The target is a nuclear transport factor 2 family protein from Rhabdothermincola: MSGPDALARRAAQRYVDAVNDADGERLLALFDEHATLLHPTGRYEGHASIRRFYEEIVFAGRARLRPGRLVAEDRTAMLEFFATSPLADADAAPLRTLDVFTVDGNGAITELVVYYL

The starting design is a 71-residue minibinder: SESSSESSREKRLAEALEAVKRVAKKRGLDVEEAEEVFNRLVKKGGFKGNFYSYQKLFPEVLEQVEEEEEQ

Modelled complex:
Amino acid sequence: MSGPDALARRAAQRYVDAVNDADGERLLALFDEHATLLHPTGRYEGHASIRRFYEEIVFAGRARLRPGRLVAEDRTAMLEFFATSPLADADAAPLRTLDVFTVDGNGAITELVVYYL
Amino acid sequence: SESSSESSREKRLAEALEAVKRVAKKRGLDVEEAEEVFNRLVKKGGFKGNFYSYQKLFPEVLEQVEEEEEQ
């Protein structure tokens, strides 16, 4: 599979892997230097802000992402996932999200928008 | 006296506290103050034991400590 939807799909897949490995450097390398993360907790622009978000919330909270449906068209990928943490109660429902990835022609993420259910 | 399960709420809260202290230290913030703020927010009922609670709790702790140090 080749083309812009393949770039977006691969970026979304690599994102999940980097988050689940808690690999901040590999994760940041997926984002364009000036990328924007639009998250229910705030707007994070650029690598420094995005790094702090992942370090201080996602990695500190030991997030584990279980991917759901992934669809990609052109330079956009939409990925459902279910986030859990070993720090949460064992019977807590996972946090369901829809993540929307926009990539540039090199496959770098330029915008990530996170929606909660 | 300790639970045989590593998933007990008290153990998970202690782990969460250590995580926020590590982040505070890496940021150059007062770690003792971060602990005090964390405990205060948990006592106020700001932690419901789900992942969403951590997403709100951690940044609130760090923001309060940062504001104190900027004054």

The target's site combines a helical stretch carrying Arg52, Glu56, Ile57 and Ala60, strand residues including Ala83, Leu95 and Tyr116, and a loop running from Ser85 to Ala92. The binder meets it with its first and third helices and the loop leading into the third. The structures are computed, as is every verdict on whether a swap strengthens, weakens or maintains binding.

## Round 1: Positions 12, 52, 54 and 55

Arg12→Lys, Tyr52→Ala, Tyr54→Val and Gln55→Ile together are predicted to improve binding over the start, making this variant the current lead. Lys12 gives up arginine's salt bridge to target Asp89 but still hydrogen-bonds to the target loop's backbone. On the third helix, Ala52 meets target Leu95 instead of Tyr116, while Val54 and Ile55 shed hydrogen bonds and keep packing against target Leu87 and Ile57, respectively. Aliphatic side chains plausibly suit these greasy partners, though no single swap can take the credit.

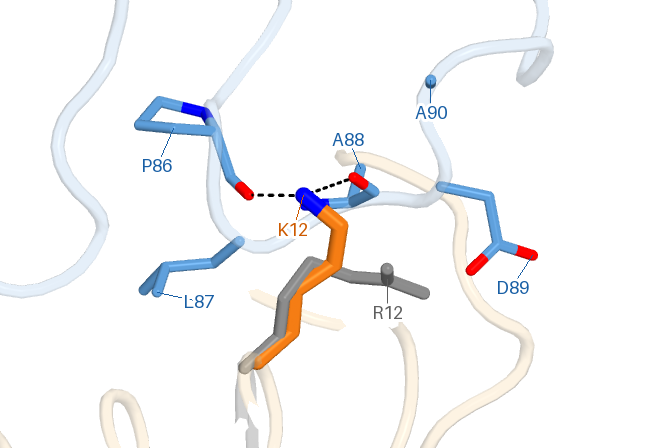
Binder Arg12→Lys beside target Pro86 to Ala90, with the old side chain gray, the new one orange and target residues blue. Here and below, any dashes link polar atoms that lie close in one sampled model; the text follows the consensus of the predictions, so the two can differ.

## Round 2: Positions 33 and 51

With Glu33→Leu and Phe51→Trp, the modelled interaction gets stronger, and both are carried forward. Binder position 33, on the second helix, has no lasting target contact either way. Trp51 keeps the phenylalanine's contacts, including target Ala63, Ala83, Ser85 and Leu95, and also reaches Gly61. A patch with so many small residues probably has room for the broader ring, although an indirect contribution from Leu33 remains possible.

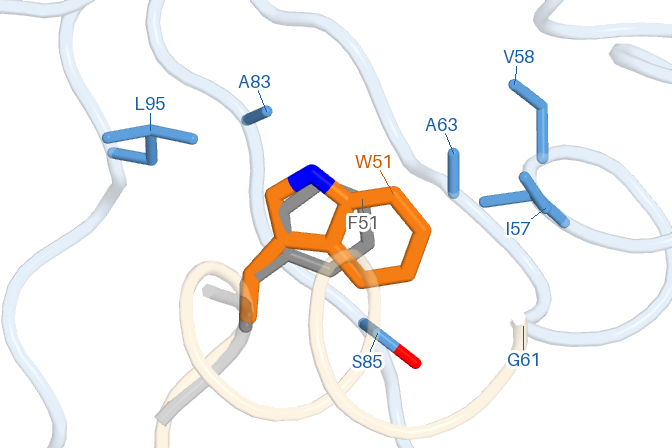
Binder Phe51→Trp among target Ile57, Val58, Gly61, Ala63, Ala83, Ser85 and Leu95.

## Round 3: Positions 12 and 59

Lys12→Asn with Pro59→Leu is predicted to impair binding severely, and neither is kept. In the current lead, Lys12 hydrogen-bonds to the backbone of target Pro86 and Ala88, and Pro59 rests on target Ile57. Asparagine may be too short to reach the loop, or leucine may fit poorly, but the variant has no reliable placement from which to judge.

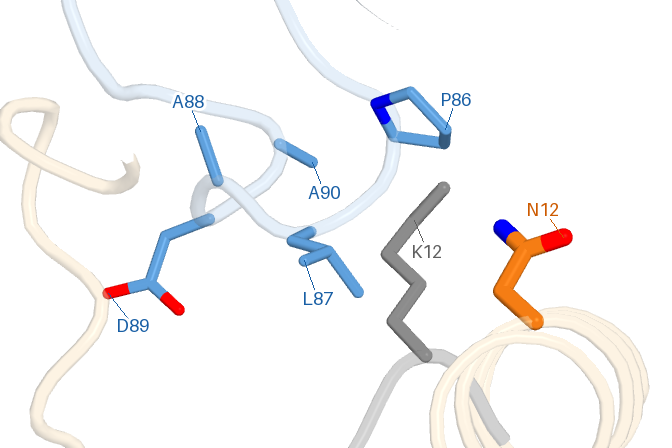
Binder Lys12→Asn next to the target loop from Pro86 to Ala90.

## Round 4: Positions 5, 19 and 50

Ser5→Lys, Ala19→Val and Asn50→Asp are predicted to boost binding, and all three join the current lead. Lys5 forms a salt bridge with target Asp91, where serine had no steady partner. Val19 packs against target Ala60, which alanine only grazed. Asp50, like the asparagine before it, just brushes target Ala88 and Ala92. The added charge pair and fuller packing are both reasonable explanations.

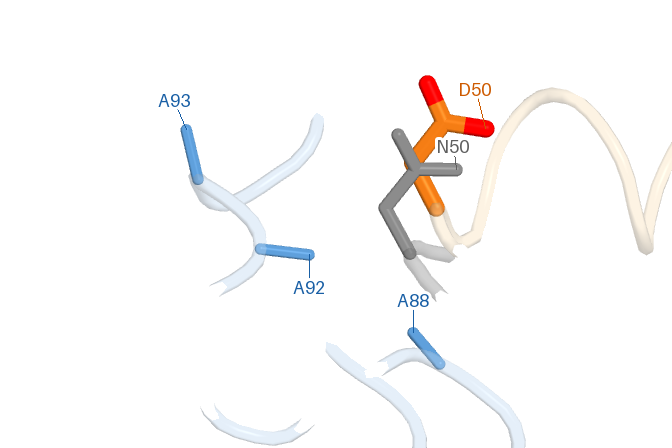
Binder Asn50→Asp near target Ala88, Ala92 and Ala93.

## Round 5: Positions 27, 54 and 59

The modelled interaction gets far weaker with Arg27→Tyr, Val54→Asn and Pro59→Ile, so the current lead stands. The complex cannot be placed with confidence, leaving only the old contacts to reason from. Tyrosine cannot reproduce Arg27's salt bridge to target Glu56, asparagine is a polar substitute for a valine lying against target Leu87, and isoleucine adds bulk beside target Ile57. Any of these could contribute.

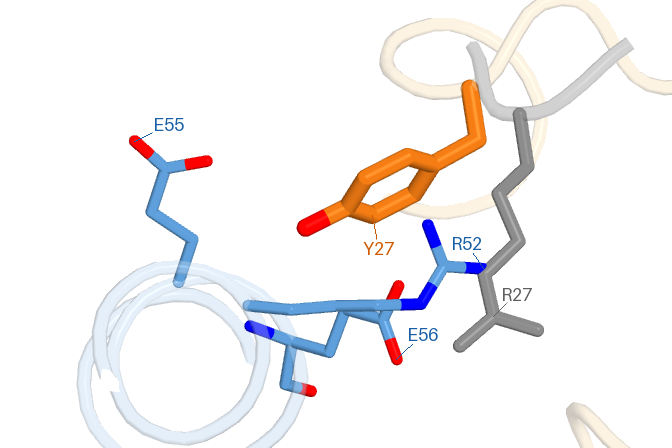
Binder Arg27→Tyr with target Arg52, Glu55 and Glu56.

## Round 6: Positions 16, 22, 52 and 56

Ala16→Leu, Arg22→Ala, Ala52→Glu and Lys56→Ala leave predicted binding about the same and are not adopted. Leu16 packs more fully on target Leu87, but binder Val54 and Phe58 lose their hold on it. Glu52 reaches target Tyr116 as well as Leu95. Ala56 loses a faint contact with target Thr41, and position 22 stays out of contact. Gains and losses may simply cancel.

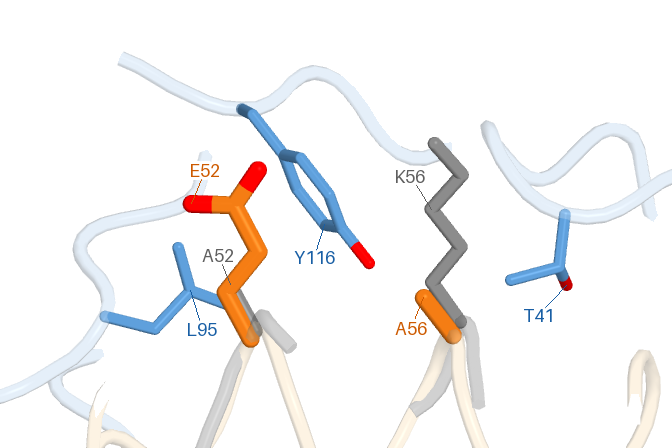
Binder Ala52→Glu and Lys56→Ala with target Thr41, Leu95 and Tyr116.

## Round 7: Position 56

On its own, Lys56→Ser is predicted to diminish binding, and the lysine stays. Both side chains only skim target Thr41, so the local contacts do not explain the result. Elsewhere, binder Trp51 loses contact with target Ile57, while binder Lys12 regains a hydrogen bond to the backbone of target Ala88. Serine favors a helix less than lysine or alanine does, which might unsettle the third helix.

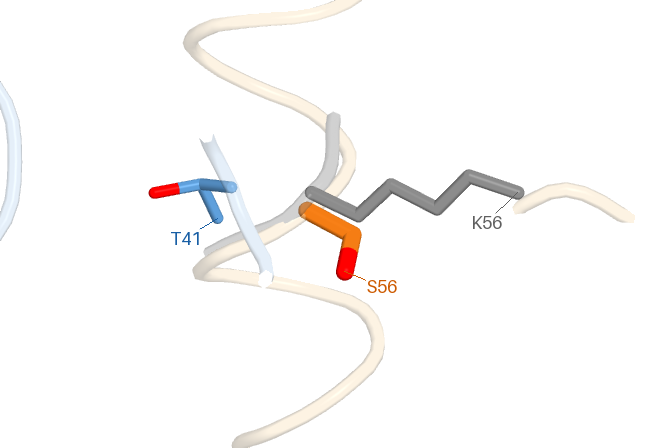
Binder Lys56→Ser beside target Thr41.

## Round 8: Positions 16, 23 and 58

Predicted binding holds roughly steady with Ala16→Arg, Val23→Ile and Phe58→Met, and the current lead is retained. Arg16 gains a salt bridge to target Asp89 and a hydrogen bond to the backbone of target Leu87. Ile23 packs on target Glu56 as valine did, and Met58 keeps target Ile57 but releases Leu87. Meanwhile, binder Lys5 and Glu15 lose their salt bridges to target Asp91 and Arg62, perhaps offsetting what the arginine brings.

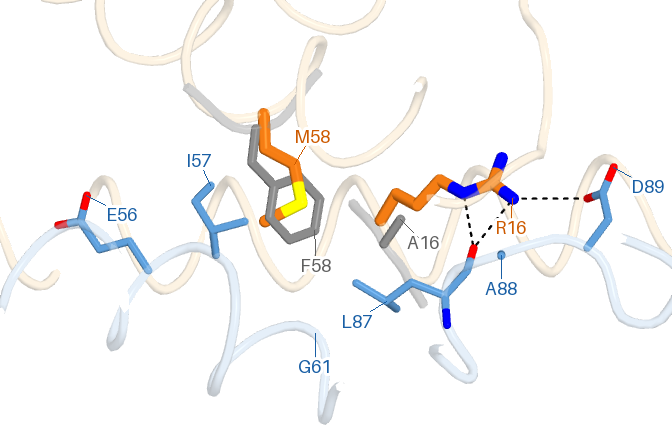
Binder Phe58→Met and Ala16→Arg with target Glu56, Ile57, Gly61, Leu87, Ala88 and Asp89.

## Round 9: Position 9

Arg9→Lys makes the modelled interaction much weaker and is discarded. Arginine, on the first helix, both packs against target Asp89 and forms a salt bridge with it; lysine keeps only the packing. The charge is unchanged, so the likely issue is geometry: lysine's shorter chain and single amino group seem unable to engage the carboxylate from here.

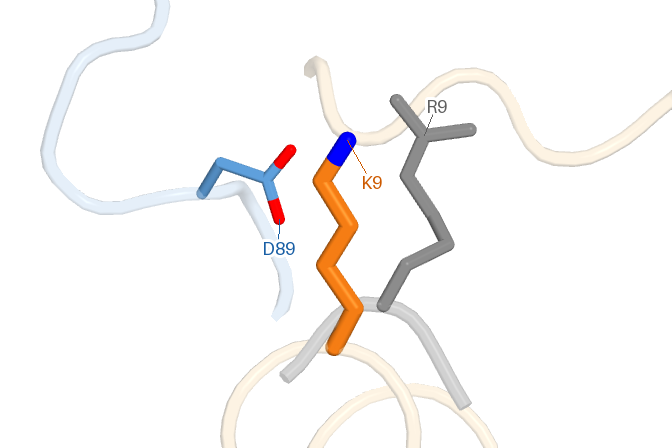
Binder Arg9→Lys facing target Asp89.

## Round 10: Positions 23 and 49

Together, Val23→Lys and Gly49→Tyr are predicted to impair binding greatly, and the current lead is unchanged. No dependable bound arrangement emerges. Val23 had packed against target Glu56, while Gly49, in the binder's loop, had made a backbone-to-backbone hydrogen bond with target Asp89. Glycine permits close approaches and backbone angles that tyrosine may not, but the lysine could also be responsible.

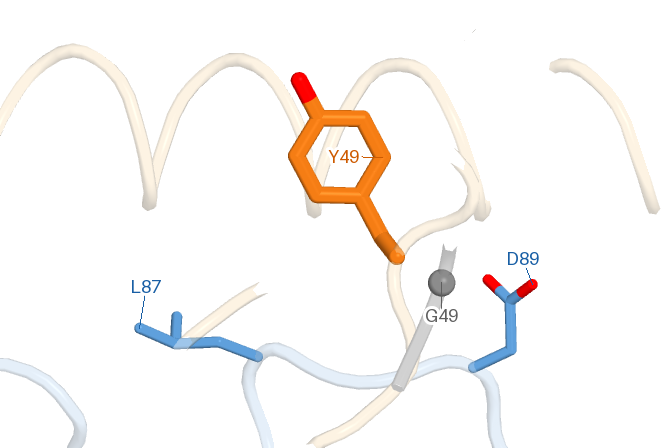
Binder Gly49→Tyr near target Leu87 and Asp89.

## Round 11: Position 27

With Arg27→Ala alone, predicted binding drops sharply, so the arginine remains. The variant has no convincing position on the target. Arg27 pairs with target Glu56 and packs against target Arg52 despite their like charges; alanine offers neither the charge nor the reach. This suggests that the arginine anchors this end of the first helix, and that losing it could have been enough to explain round 5.

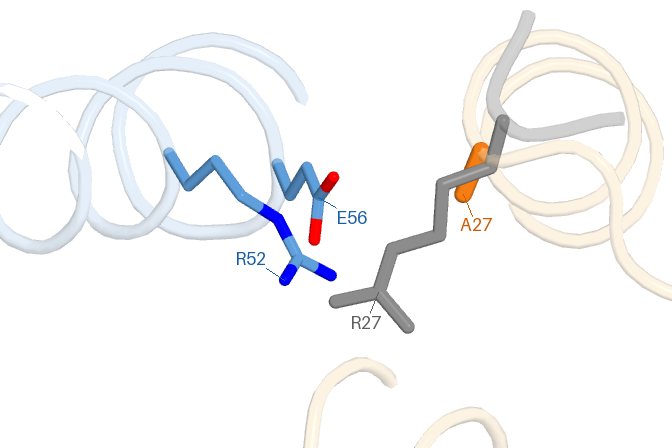
Binder Arg27→Ala with target Arg52 and Glu56.

## Round 12: Position 59

Pro59→Val is predicted to boost binding substantially and gives the new current lead. Valine keeps proline's contact with target Ile57 and adds target Thr41. Binder Val19 also picks up target Leu87 and binder Ala52 reaches target Tyr116, although binder Glu15 loses its salt bridge to target Arg62. A compact hydrophobic side chain probably fits well here, and replacing proline restores a backbone amide to the helix. Leucine and isoleucine would restore it too, but they came with other swaps, so their own fit is unresolved.

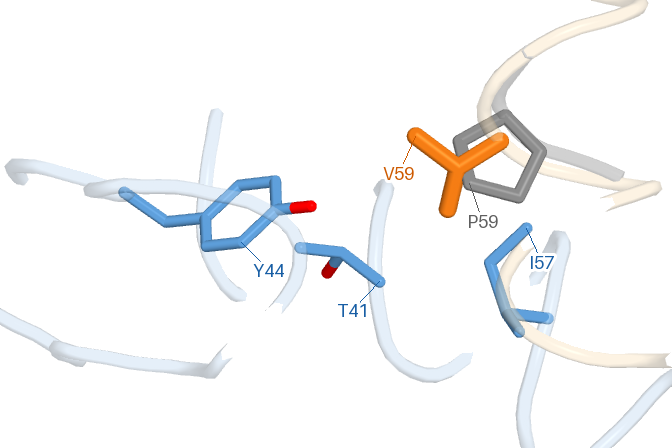
Binder Pro59→Val with target Thr41, Tyr44 and Ile57.

## Round 13: Positions 20, 43 and 58

Val20→Ile, Lys43→Ala and Phe58→Ser make little difference to the modelled interaction and are left behind. Binder positions 20 and 43 have no persistent target contact before or after. Ser58 only grazes target Ile57, where phenylalanine packed on both Ile57 and Leu87. Taken with the methionine in round 8, this suggests that the ring is dispensable, though neither replacement appears alone.

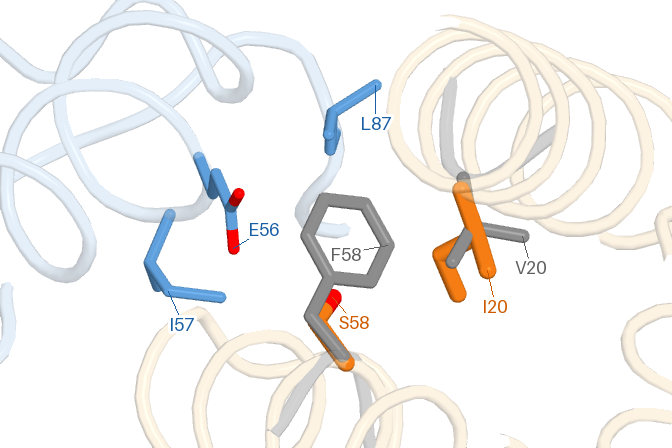
Binder Phe58→Ser and Val20→Ile with target Glu56, Ile57 and Leu87.

## Round 14: Position 9

Arg9→His roughly preserves predicted binding, and the current lead keeps its arginine. Histidine still packs on target Asp89 and makes a hydrogen bond in place of the salt bridge; elsewhere, binder Phe58 slips off target Ile57. Since lysine kept the charge but made neither polar contact, what seems to matter is a well-placed donor for this carboxylate.

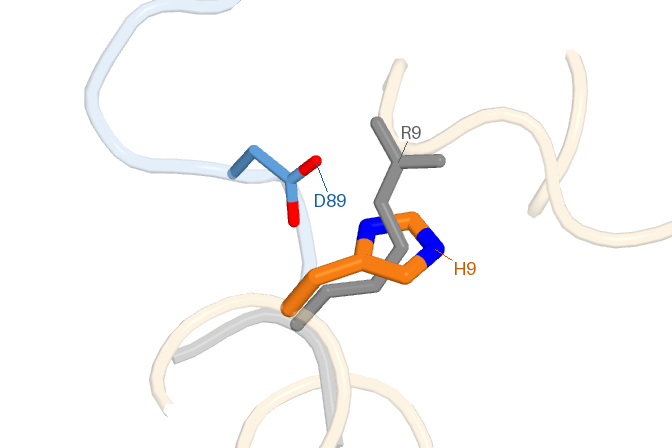
Binder Arg9→His facing target Asp89.

## Round 15: Positions 16, 19, 49 and 50

Combining Ala16→Phe, Val19→Tyr, Gly49→Asn and Asp50→Gly is predicted to diminish binding drastically; none is carried forward. Without a trustworthy model of this complex, the cause is uncertain. Ala16 had grazed target Leu87, and Val19 had packed on target Ala60 and Leu87, so aromatic rings at both may crowd the surface. The loop swaps could also disturb the backbone hydrogen bond to target Asp89.

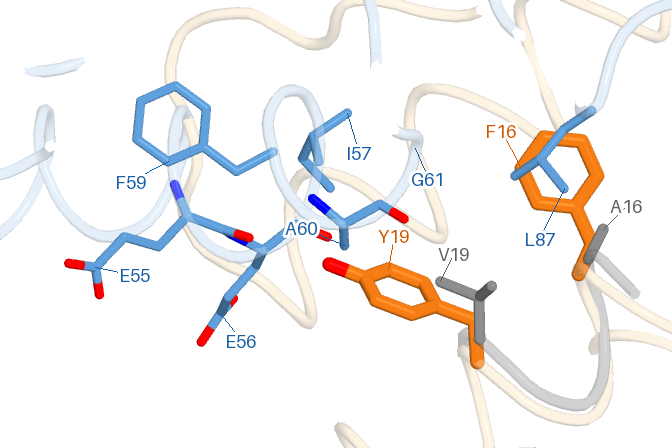
Binder Val19→Tyr and Ala16→Phe, laid onto the earlier design's pose, with target residues including Glu56, Ile57, Ala60 and Leu87.

## Round 16: Positions 15, 49, 50 and 51

Under Glu15→Leu, Gly49→Tyr, Asp50→Ile and Trp51→Leu, the modelled interaction gets far weaker, and the current lead stays. Again the binder finds no confident placement. Glu15 and Asp50 had only brushed the target loop, so the likelier causes are losing Gly49 beside target Asp89 and shrinking Trp51, whose ring reached from target Gly61 to Leu95. Their effects cannot be separated.

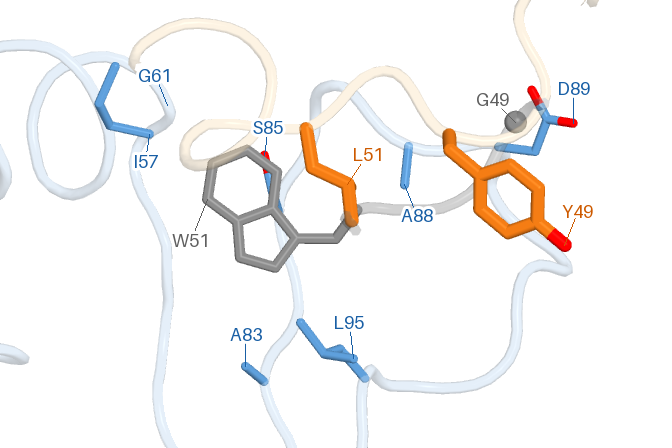
Binder Trp51→Leu and Gly49→Tyr, laid onto the earlier design's pose, with target residues including Gly61, Ala83, Asp89 and Leu95.

## What the predictions favor

The best design comes from round 12, carries the swaps of rounds 1, 2, 4 and 12, and is predicted to bind far better than the start: SESSKESSREKKLAEALEVVKRVAKKRGLDVELAEEVFNRLVKKGGFKGDWASVIKLFVEVLEQVEEEEEQ

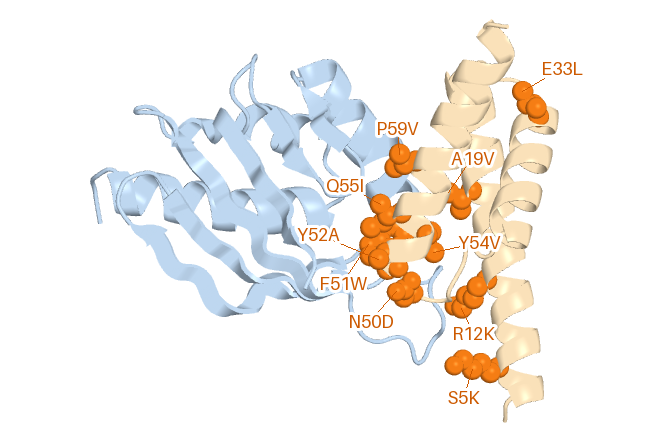
The whole final complex, with the target pale blue, the binder pale orange and side chains that differ from the start as orange spheres.

The predictions favor a hydrophobic center held between polar anchors. At one end, binder Arg27 pairs with target Glu56. At the other, binder position 9 needs a donor that reaches target Asp89, supplied by arginine or histidine. Binder Lys5, Lys12 and Gly49 add a salt bridge and backbone hydrogen bonds along the same target loop.

Between the anchors, the models favor a broad aromatic at binder position 51, over target Ala63, Ala83 and Leu95, and compact nonpolar residues at 19, 52, 54, 55 and 59, against target Ala60, Leu95, Leu87, Ile57 and Thr41. Val59 has the clearest support, since the others arrived in groups. Binder position 58 appears tolerant.

The swaps to avoid on direct evidence are Arg27→Ala, Arg9→Lys and Lys56→Ser. Replacing binder Gly49 also looks risky: every variant that does so is predicted to bind far worse, although each carries other swaps as well.